Target, a ChsH2 C-terminal OB-fold domain-containing protein from Pseudoteredinibacter (possibly a single domain of it): MVGQSINGHGPWAEYQQRLNAGQFCIQQGGNGDYFFYPRVNVPAQGGTDWQWVEASGRASIYSLSRIPQRPERGGDYYVAIVELAEGPRLMSQLRLNLDAQPQIGDSVLAIIEQKEDADALLVFQHGEVA

Starting binder, a nanobody: DVQLQESGGGSVQAGGSLTLSCTASGLISSSNVMGWYRQAPGKERELIATITSSGVAPYKDSVQGRFIITRDNTGDNTKSTVTLQMNRLKPEDTAVYYCNTYNLRGAKETWGQGTRVTVSS

In silico complex, binder last:
Amino acid sequence: MVGQSINGHGPWAEYQQRLNAGQFCIQQGGNGDYFFYPRVNVPAQGGTDWQWVEASGRASIYSLSRIPQRPERGGDYYVAIVELAEGPRLMSQLRLNLDAQPQIGDSVLAIIEQKEDADALLVFQHGEVA
Amino acid sequence: DVQLQESGGGSVQAGGSLTLSCTASGLISSSNVMGWYRQAPGKERELIATITSSGVAPYKDSVQGRFIITRDNTGDNTKSTVTLQMNRLKPEDTAVYYCNTYNLRGAKETWGQGTRVTVSS
Repeated sequence: MVGQSINGHGPWAEYQQRLNAGQFCIQQGGNGDYFFYPRVNVPAQGGTDWQWVEASGRASIYSLSRIPQRPERGGDYYVAIVELAEGPRLMSQLRLNLDAQPQIGDSVLAIIEQKEDADALLVFQHGEVA
Repeated sequence: DVQLQESGGGSVQAGGSLTLSCTASGLISSSNVMGWYRQAPGKERELIATITSSGVAPYKDSVQGRFIITRDNTGDNTKSTVTLQMNRLKPEDTAVYYCNTYNLRGAKETWGQGTRVTVSS
């Protein structure tokens, strides 16, 4: 299997398949509210009245944690909760430019990192890509 | 690579309407997210509207119901146009308006030069 959920039929599998194809999709309920982490039922209200929509990828940092790591393993990195322009919050790694000092409230942009032989990964870029 | 050109700015009385256009040249794909920002004098640039290939993301509250973003994706990578219809304009809408895009696979942002909108009371 080539990094897609080929035999999966749930919303997480559909999310990953779309991500592998270069699309960051979130769910929108019939009431117009957006939600994320992929789910069968609309949060709080229940039911299956929702659709996939492409997210804008624009977000802001809601919370930060710095994770220590030895230099030979890549050095310290940040995990953040980001708040999408659409409203949902999600946890993701940040990608940083050199000497970046991310802060709560900073704008970030979604990036889909493609890898050979693995599912694509959603991360968020802080600062301009060099 | 991609270049953005805004047009349609100008001066208008409060209550009036303007239509801004942003034409993208170069490679624009379904993975490009288009948006409008504005920067009022003395303030930071703010996102006011975005549009993806699936449709419109939420507007900033201050423009909800008054501004309409649309995107014309002609299958030709050289003719993508994003439009911002601005209705019931208020003096606080006075700003330089910028078109912006980035690509989810590369994250490279491209900005237009901006177009000035002045709303007089």

The site spanned target strands and loops around Arg58, which met binder residues Val33, Tyr37, Leu47, Thr50 and Asn100. The binder's CDR2 loop reached target Glu54 and Glu86, while CDR3 covered the target's hydrophobic Phe24, Leu109, Ala110 and Ile112. Numbering is sequential along each chain, not by an antibody scheme.

All structures and binding effects described here were predicted rather than measured. Each round mutated the template, the best binder so far, and was judged against it.

## Round 1: position 105

Glutamine went in place of Arg105, a CDR3 residue hydrogen-bonded to the backbone of target Ala21. The predicted effect was positive, and the mutation was kept. Gln105 bonded to the backbone of target Gly22 instead, suggesting that a shorter, neutral side chain suited this spot.

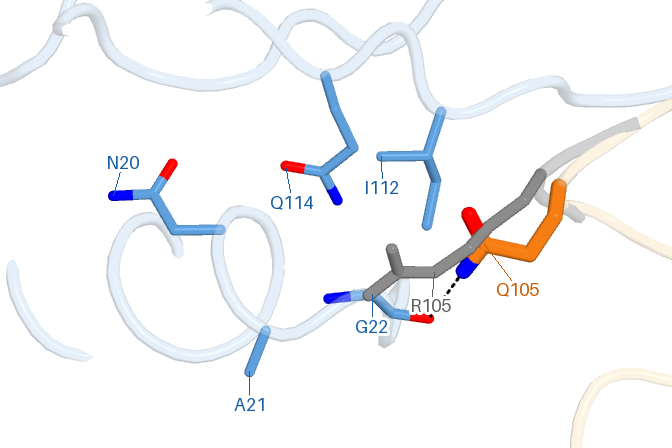
Glutamine (orange) in place of Arg105 (gray), with target Ala21, Gly22 and Ile112 in blue. The close-ups each come from a single predicted structure, whose polar contacts are dashed; a bond that most other predictions lack is treated as absent in the text.

## Round 2: position 52

In CDR2, serine was tried in place of Thr52, which rested against target Ser56. The modelled interaction got weaker, so threonine stayed. Ser52 contacted target Glu54 and bonded to its backbone but left Ser56. The new bond may not have repaid the loss of threonine's methyl group.

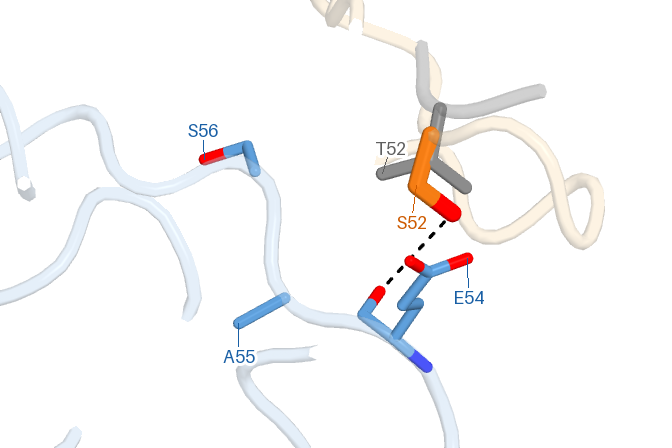
Serine in place of Thr52, beside target Glu54, Ala55 and Ser56.

## Round 3: position 104

Methionine was put in place of Leu104, which touched target Phe24 and Ile112 and shared a backbone hydrogen bond with the latter. This was predicted to be beneficial and entered the template. Met104 kept those contacts and added target Ser56 and Ala110, while binder Ser53 gained a bond to target Glu54. The longer, flexible side chain probably filled this largely hydrophobic patch better.

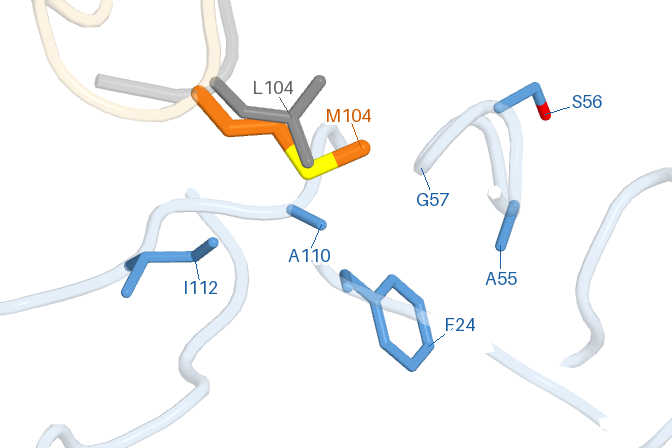
Methionine in place of Leu104, among target Phe24, Ser56, Ala110 and Ile112.

## Round 4: position 108

Leucine went in place of Lys108, a CDR3 residue that only grazed target Val129. The mutation was predicted to be very harmful and was dropped. Leu108 found no stable contact, and the binder shifted on the target. Lysine's faint contact did not explain so large an effect.

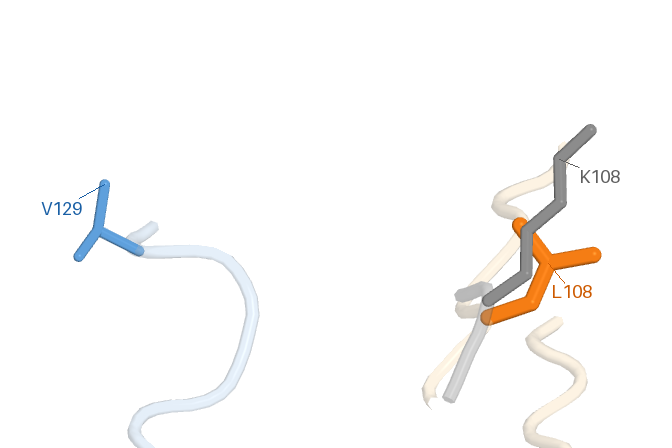
Leucine in place of Lys108, with target Val129.

## Round 5: positions 50, 52 and 109

This round combined glutamine in place of Thr50, serine in place of Thr52 and glutamine in place of Glu109. On the target, Thr50 had touched Ser56 and bonded to Arg58, Thr52 had met Glu54 and Ser56, and Glu109 had leaned on Leu109. The predicted effect was strongly negative, and the template stood. The binder could not be placed reliably. Crowding of target Arg58 by Gln50 was one possibility, but no single mutation could be blamed.

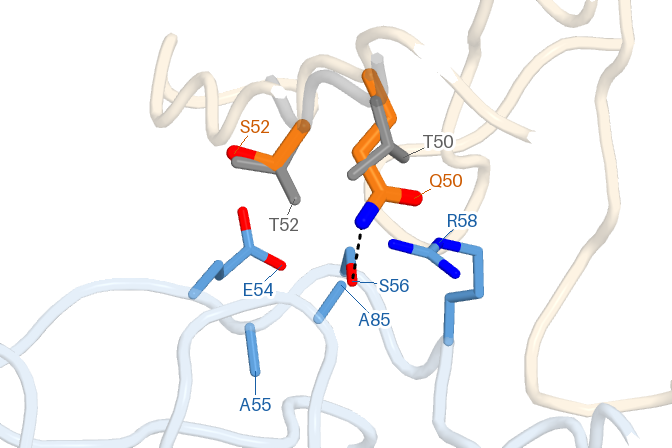
Glutamine in place of Thr50 and serine in place of Thr52, near target Glu54, Ser56 and Arg58.

## Round 6: position 52

Methionine was tried in place of Thr52, which lay against target Glu54 and Ser56. It was predicted to be deleterious and was set aside. Met52 kept both contacts and added target Ala55, but binder Ser53 lost its bond to Glu54. The extra bulk may have displaced this neighbour.

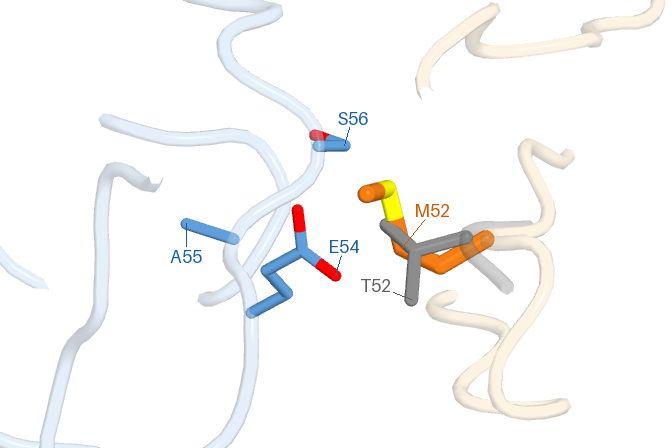
Methionine in place of Thr52, alongside target Glu54, Ala55 and Ser56.

## Round 7: position 53

Next came methionine in place of Ser53, a hydrogen-bond partner of target Glu54. The modelled interaction weakened, and serine was retained. Met53 merely brushed Glu54, and the likely cost was the hydroxyl, which can donate a hydrogen bond to a carboxylate as methionine cannot.

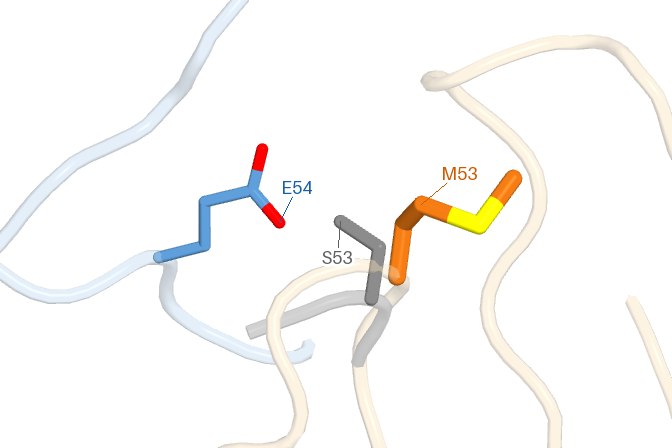
Methionine in place of Ser53, next to target Glu54.

## Round 8: position 58

Arginine went in place of the binder's Pro58, which sat against target Ala85 and Glu86. This was predicted to be highly deleterious and was discarded. The arginine bonded to the backbone of Ala85, and CDR3 gained contacts. However, binder Thr50 lost its bond to target Arg58, and binder Thr52 and Val56 left target Ser56 and Tyr34, respectively. Proline's compact, rigid ring may have held CDR2 in position.

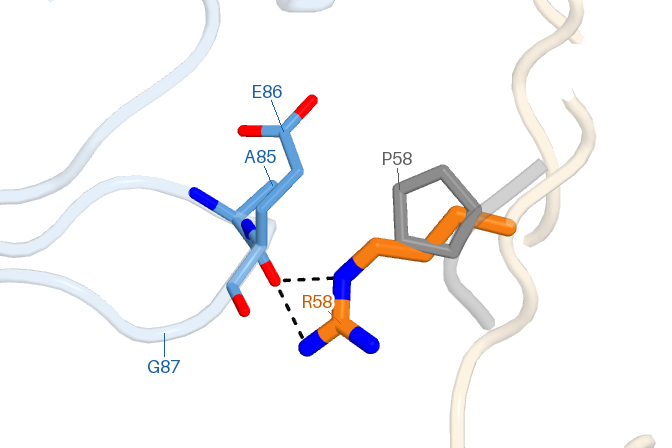
Arginine in place of Pro58, by target Ala85, Glu86 and Gly87.

## Round 9: positions 53, 58 and 107

The mutations were lysine in place of Ser53, asparagine in place of Pro58 and valine in place of Ala107. On the target, Ser53 had bonded to Glu54, Pro58 had touched Ala85 and Glu86, and Ala107 had met Ile111 and Val129. The modelled interaction got much weaker, and none was kept.

Lys53 hardly reached Glu54 despite their opposite charges, Asn58 bonded to the backbone of Ala85, and Val107 had no lasting contact. The binder shifted, and its Val33 and Thr50 lost their bonds to target Arg58. Removing proline may again have contributed, though its share was not isolated.

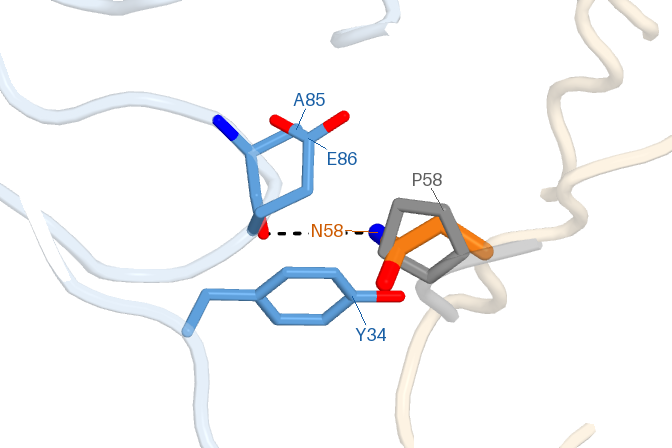
Asparagine in place of Pro58, with target Tyr34, Ala85 and Glu86.

## Round 10: position 54

Arginine was put in place of the binder's Ser54, which lightly touched target Glu54. The predicted effect was negative, leaving the template unchanged. The arginine's contact was just as faint, and binder Ser53 lost its bond to Glu54. A nearby positive charge was apparently no substitute for a well-placed hydrogen bond.

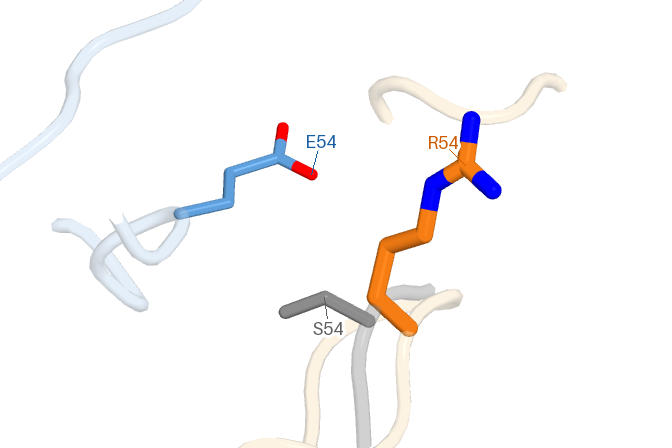
Arginine in place of Ser54, near target Glu54.

## Round 11: position 35

In CDR1, valine went in place of Gly35, which scarcely contacted target Arg58. Predicted to be very harmful, it was not adopted. Val35 did press against Arg58, but binder Val33 and Thr50 lost their bonds to that residue. The branched side chain was probably too large for the space.

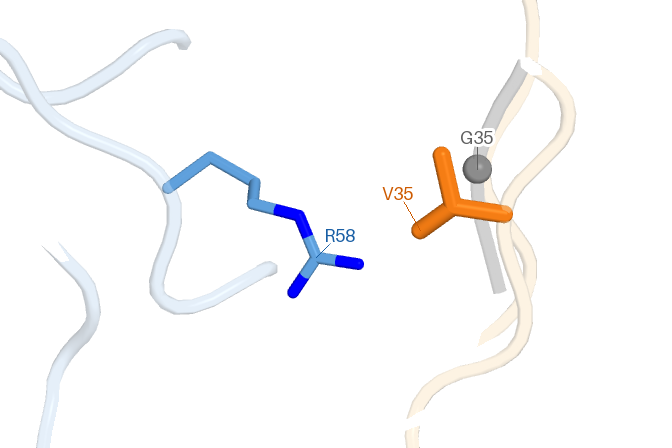
Valine in place of Gly35, beside target Arg58.

## Round 12: positions 33, 35 and 52

This round joined serine in place of Val33, alanine in place of Gly35 and serine in place of Thr52. On the target, Val33 had touched Ser56 and bonded through its own backbone to Arg58, Gly35 had grazed Arg58, and Thr52 had met Glu54 and Ser56. The combination was predicted to be helpful and became the template.

Ser33 kept valine's contacts and added hydrogen bonds to Arg58 and the backbone of Ser56. Ala35 nestled against Arg58, and Ser52 bonded to the backbone of Glu54. Elsewhere, binder Ser54 settled against target Val53 and Glu54, and binder Tyr102 traded bonds to the target backbone at Ser56 and Gly57 for a bond at Ala110. Small side chains plausibly allowed a closer fit, but the credit belonged to the set, since Ser52 alone had been predicted to be harmful and the others were never tried singly.

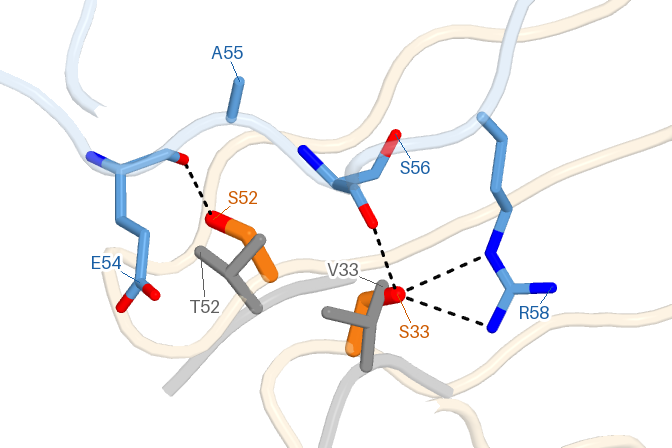
Serines in place of Val33 and Thr52, with target Glu54, Ser56 and Arg58.

## Round 13: position 102

Aspartate was tried in place of Tyr102, which lay across target Leu109, Ala110 and Val129 and bonded to the backbone of Ala110. The predicted effect was sharply negative, so tyrosine stayed. No trustworthy binding arrangement emerged. A short, charged side chain was probably a poor replacement for an aromatic ring on this nonpolar surface.

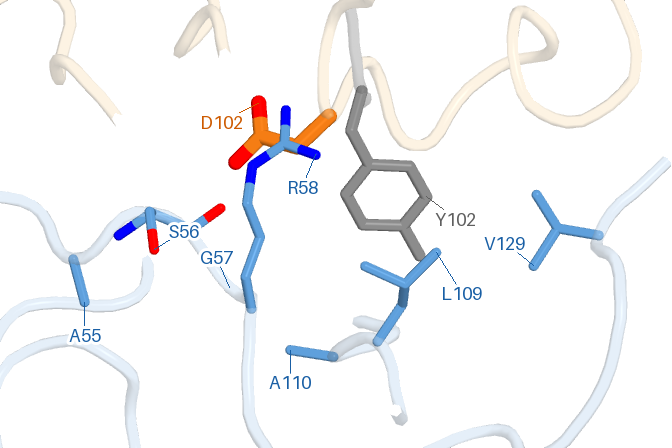
Aspartate in place of Tyr102, overlaid on the template's pose, with target Leu109, Ala110 and Val129.

## Round 14: positions 58, 100 and 105

Leucine went in place of Pro58, serine in place of Asn100 and leucine in place of Gln105. On the target, Pro58 had touched Ala85 and Glu86, Asn100 had bonded to Arg58, and Gln105 by now rested on Gly22. The set was predicted to be strongly deleterious and was rejected.

Leu58 kept proline's contacts, Leu105 added target Ile112 and Gln114, and binder Glu109 gained a salt bridge to target Arg58. Yet Ser100 hardly reached that arginine, which also lost its bonds to binder Ser33 and its contact with binder Ala35. Disrupting this network probably outweighed the gains, whichever mutation caused it.

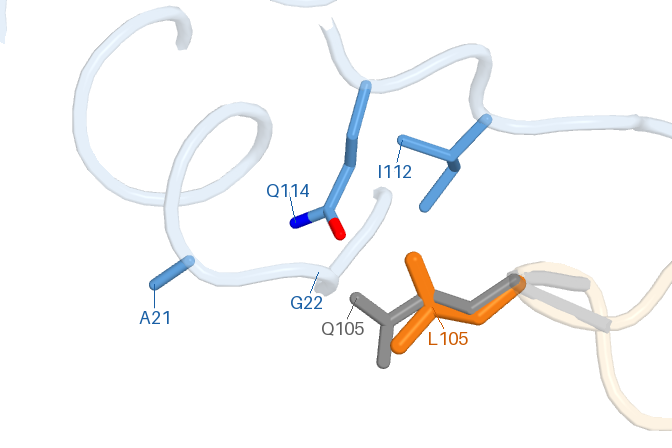
Leucine in place of Gln105, among target Gly22, Ile112 and Gln114.

## Round 15: positions 35, 100 and 102

Valine was put in place of Ala35, glutamine in place of Asn100 and threonine in place of Tyr102. Ala35 and Asn100 had engaged target Arg58, while Tyr102 had covered target Leu109, Ala110 and Val129. The modelled interaction became far weaker, and the template was retained. The binder's position was too uncertain to assign contacts. Added bulk near Arg58 and loss of the aromatic ring were both plausible causes.

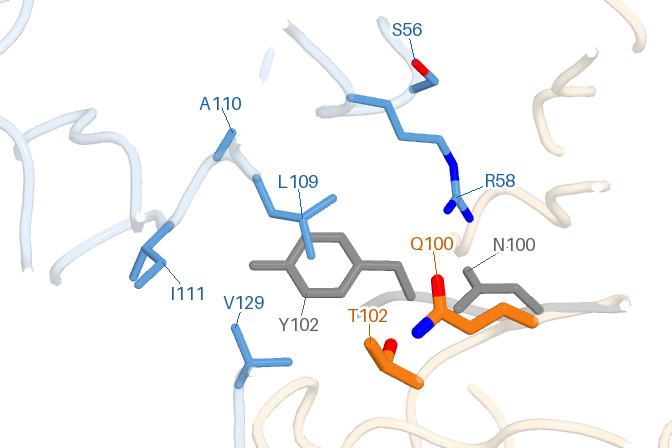
Threonine in place of Tyr102 and glutamine in place of Asn100, overlaid on the template's pose, with target Arg58, Leu109 and Ala110.

## The resulting design

The best design came from round 12 and was predicted to bind far better than the start. It carried the new residues Ser33, Ala35, Ser52, Met104 and Gln105, and its interface was modelled with confidence.

Final sequence: DVQLQESGGGSVQAGGSLTLSCTASGLISSSNSMAWYRQAPGKERELIATISSSGVAPYKDSVQGRFIITRDNTGDNTKSTVTLQMNRLKPEDTAVYYCNTYNMQGAKETWGQGTRVTVSS

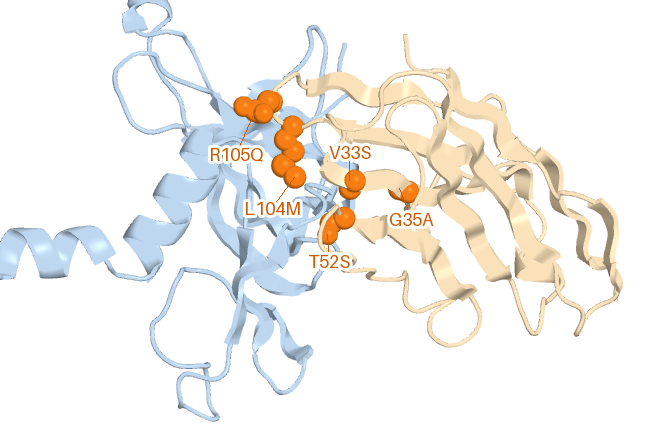
The final complex, with the target pale blue, the binder pale orange and the mutated side chains as orange spheres.

The predictions favored a close-fitting cradle for target Arg58, with hydrogen bonds from binder Ser33, Tyr37, Thr50 and Asn100, and packing from Leu47 and a small Ala35. On the target's hydrophobic patch they favored an aromatic Tyr102 and a flexible Met104, with neutral Gln105 alongside. In CDR2 they preferred small hydroxyl side chains at positions 52 to 54, facing target Glu54, and proline at 58.

They disfavored valine at binder position 35, long side chains at 52 to 54 even when positively charged, leucine at 108, and the tested replacements of Pro58 and Tyr102. Above all, new contacts were not predicted to help when they came at the expense of the hydrogen bonds around target Arg58.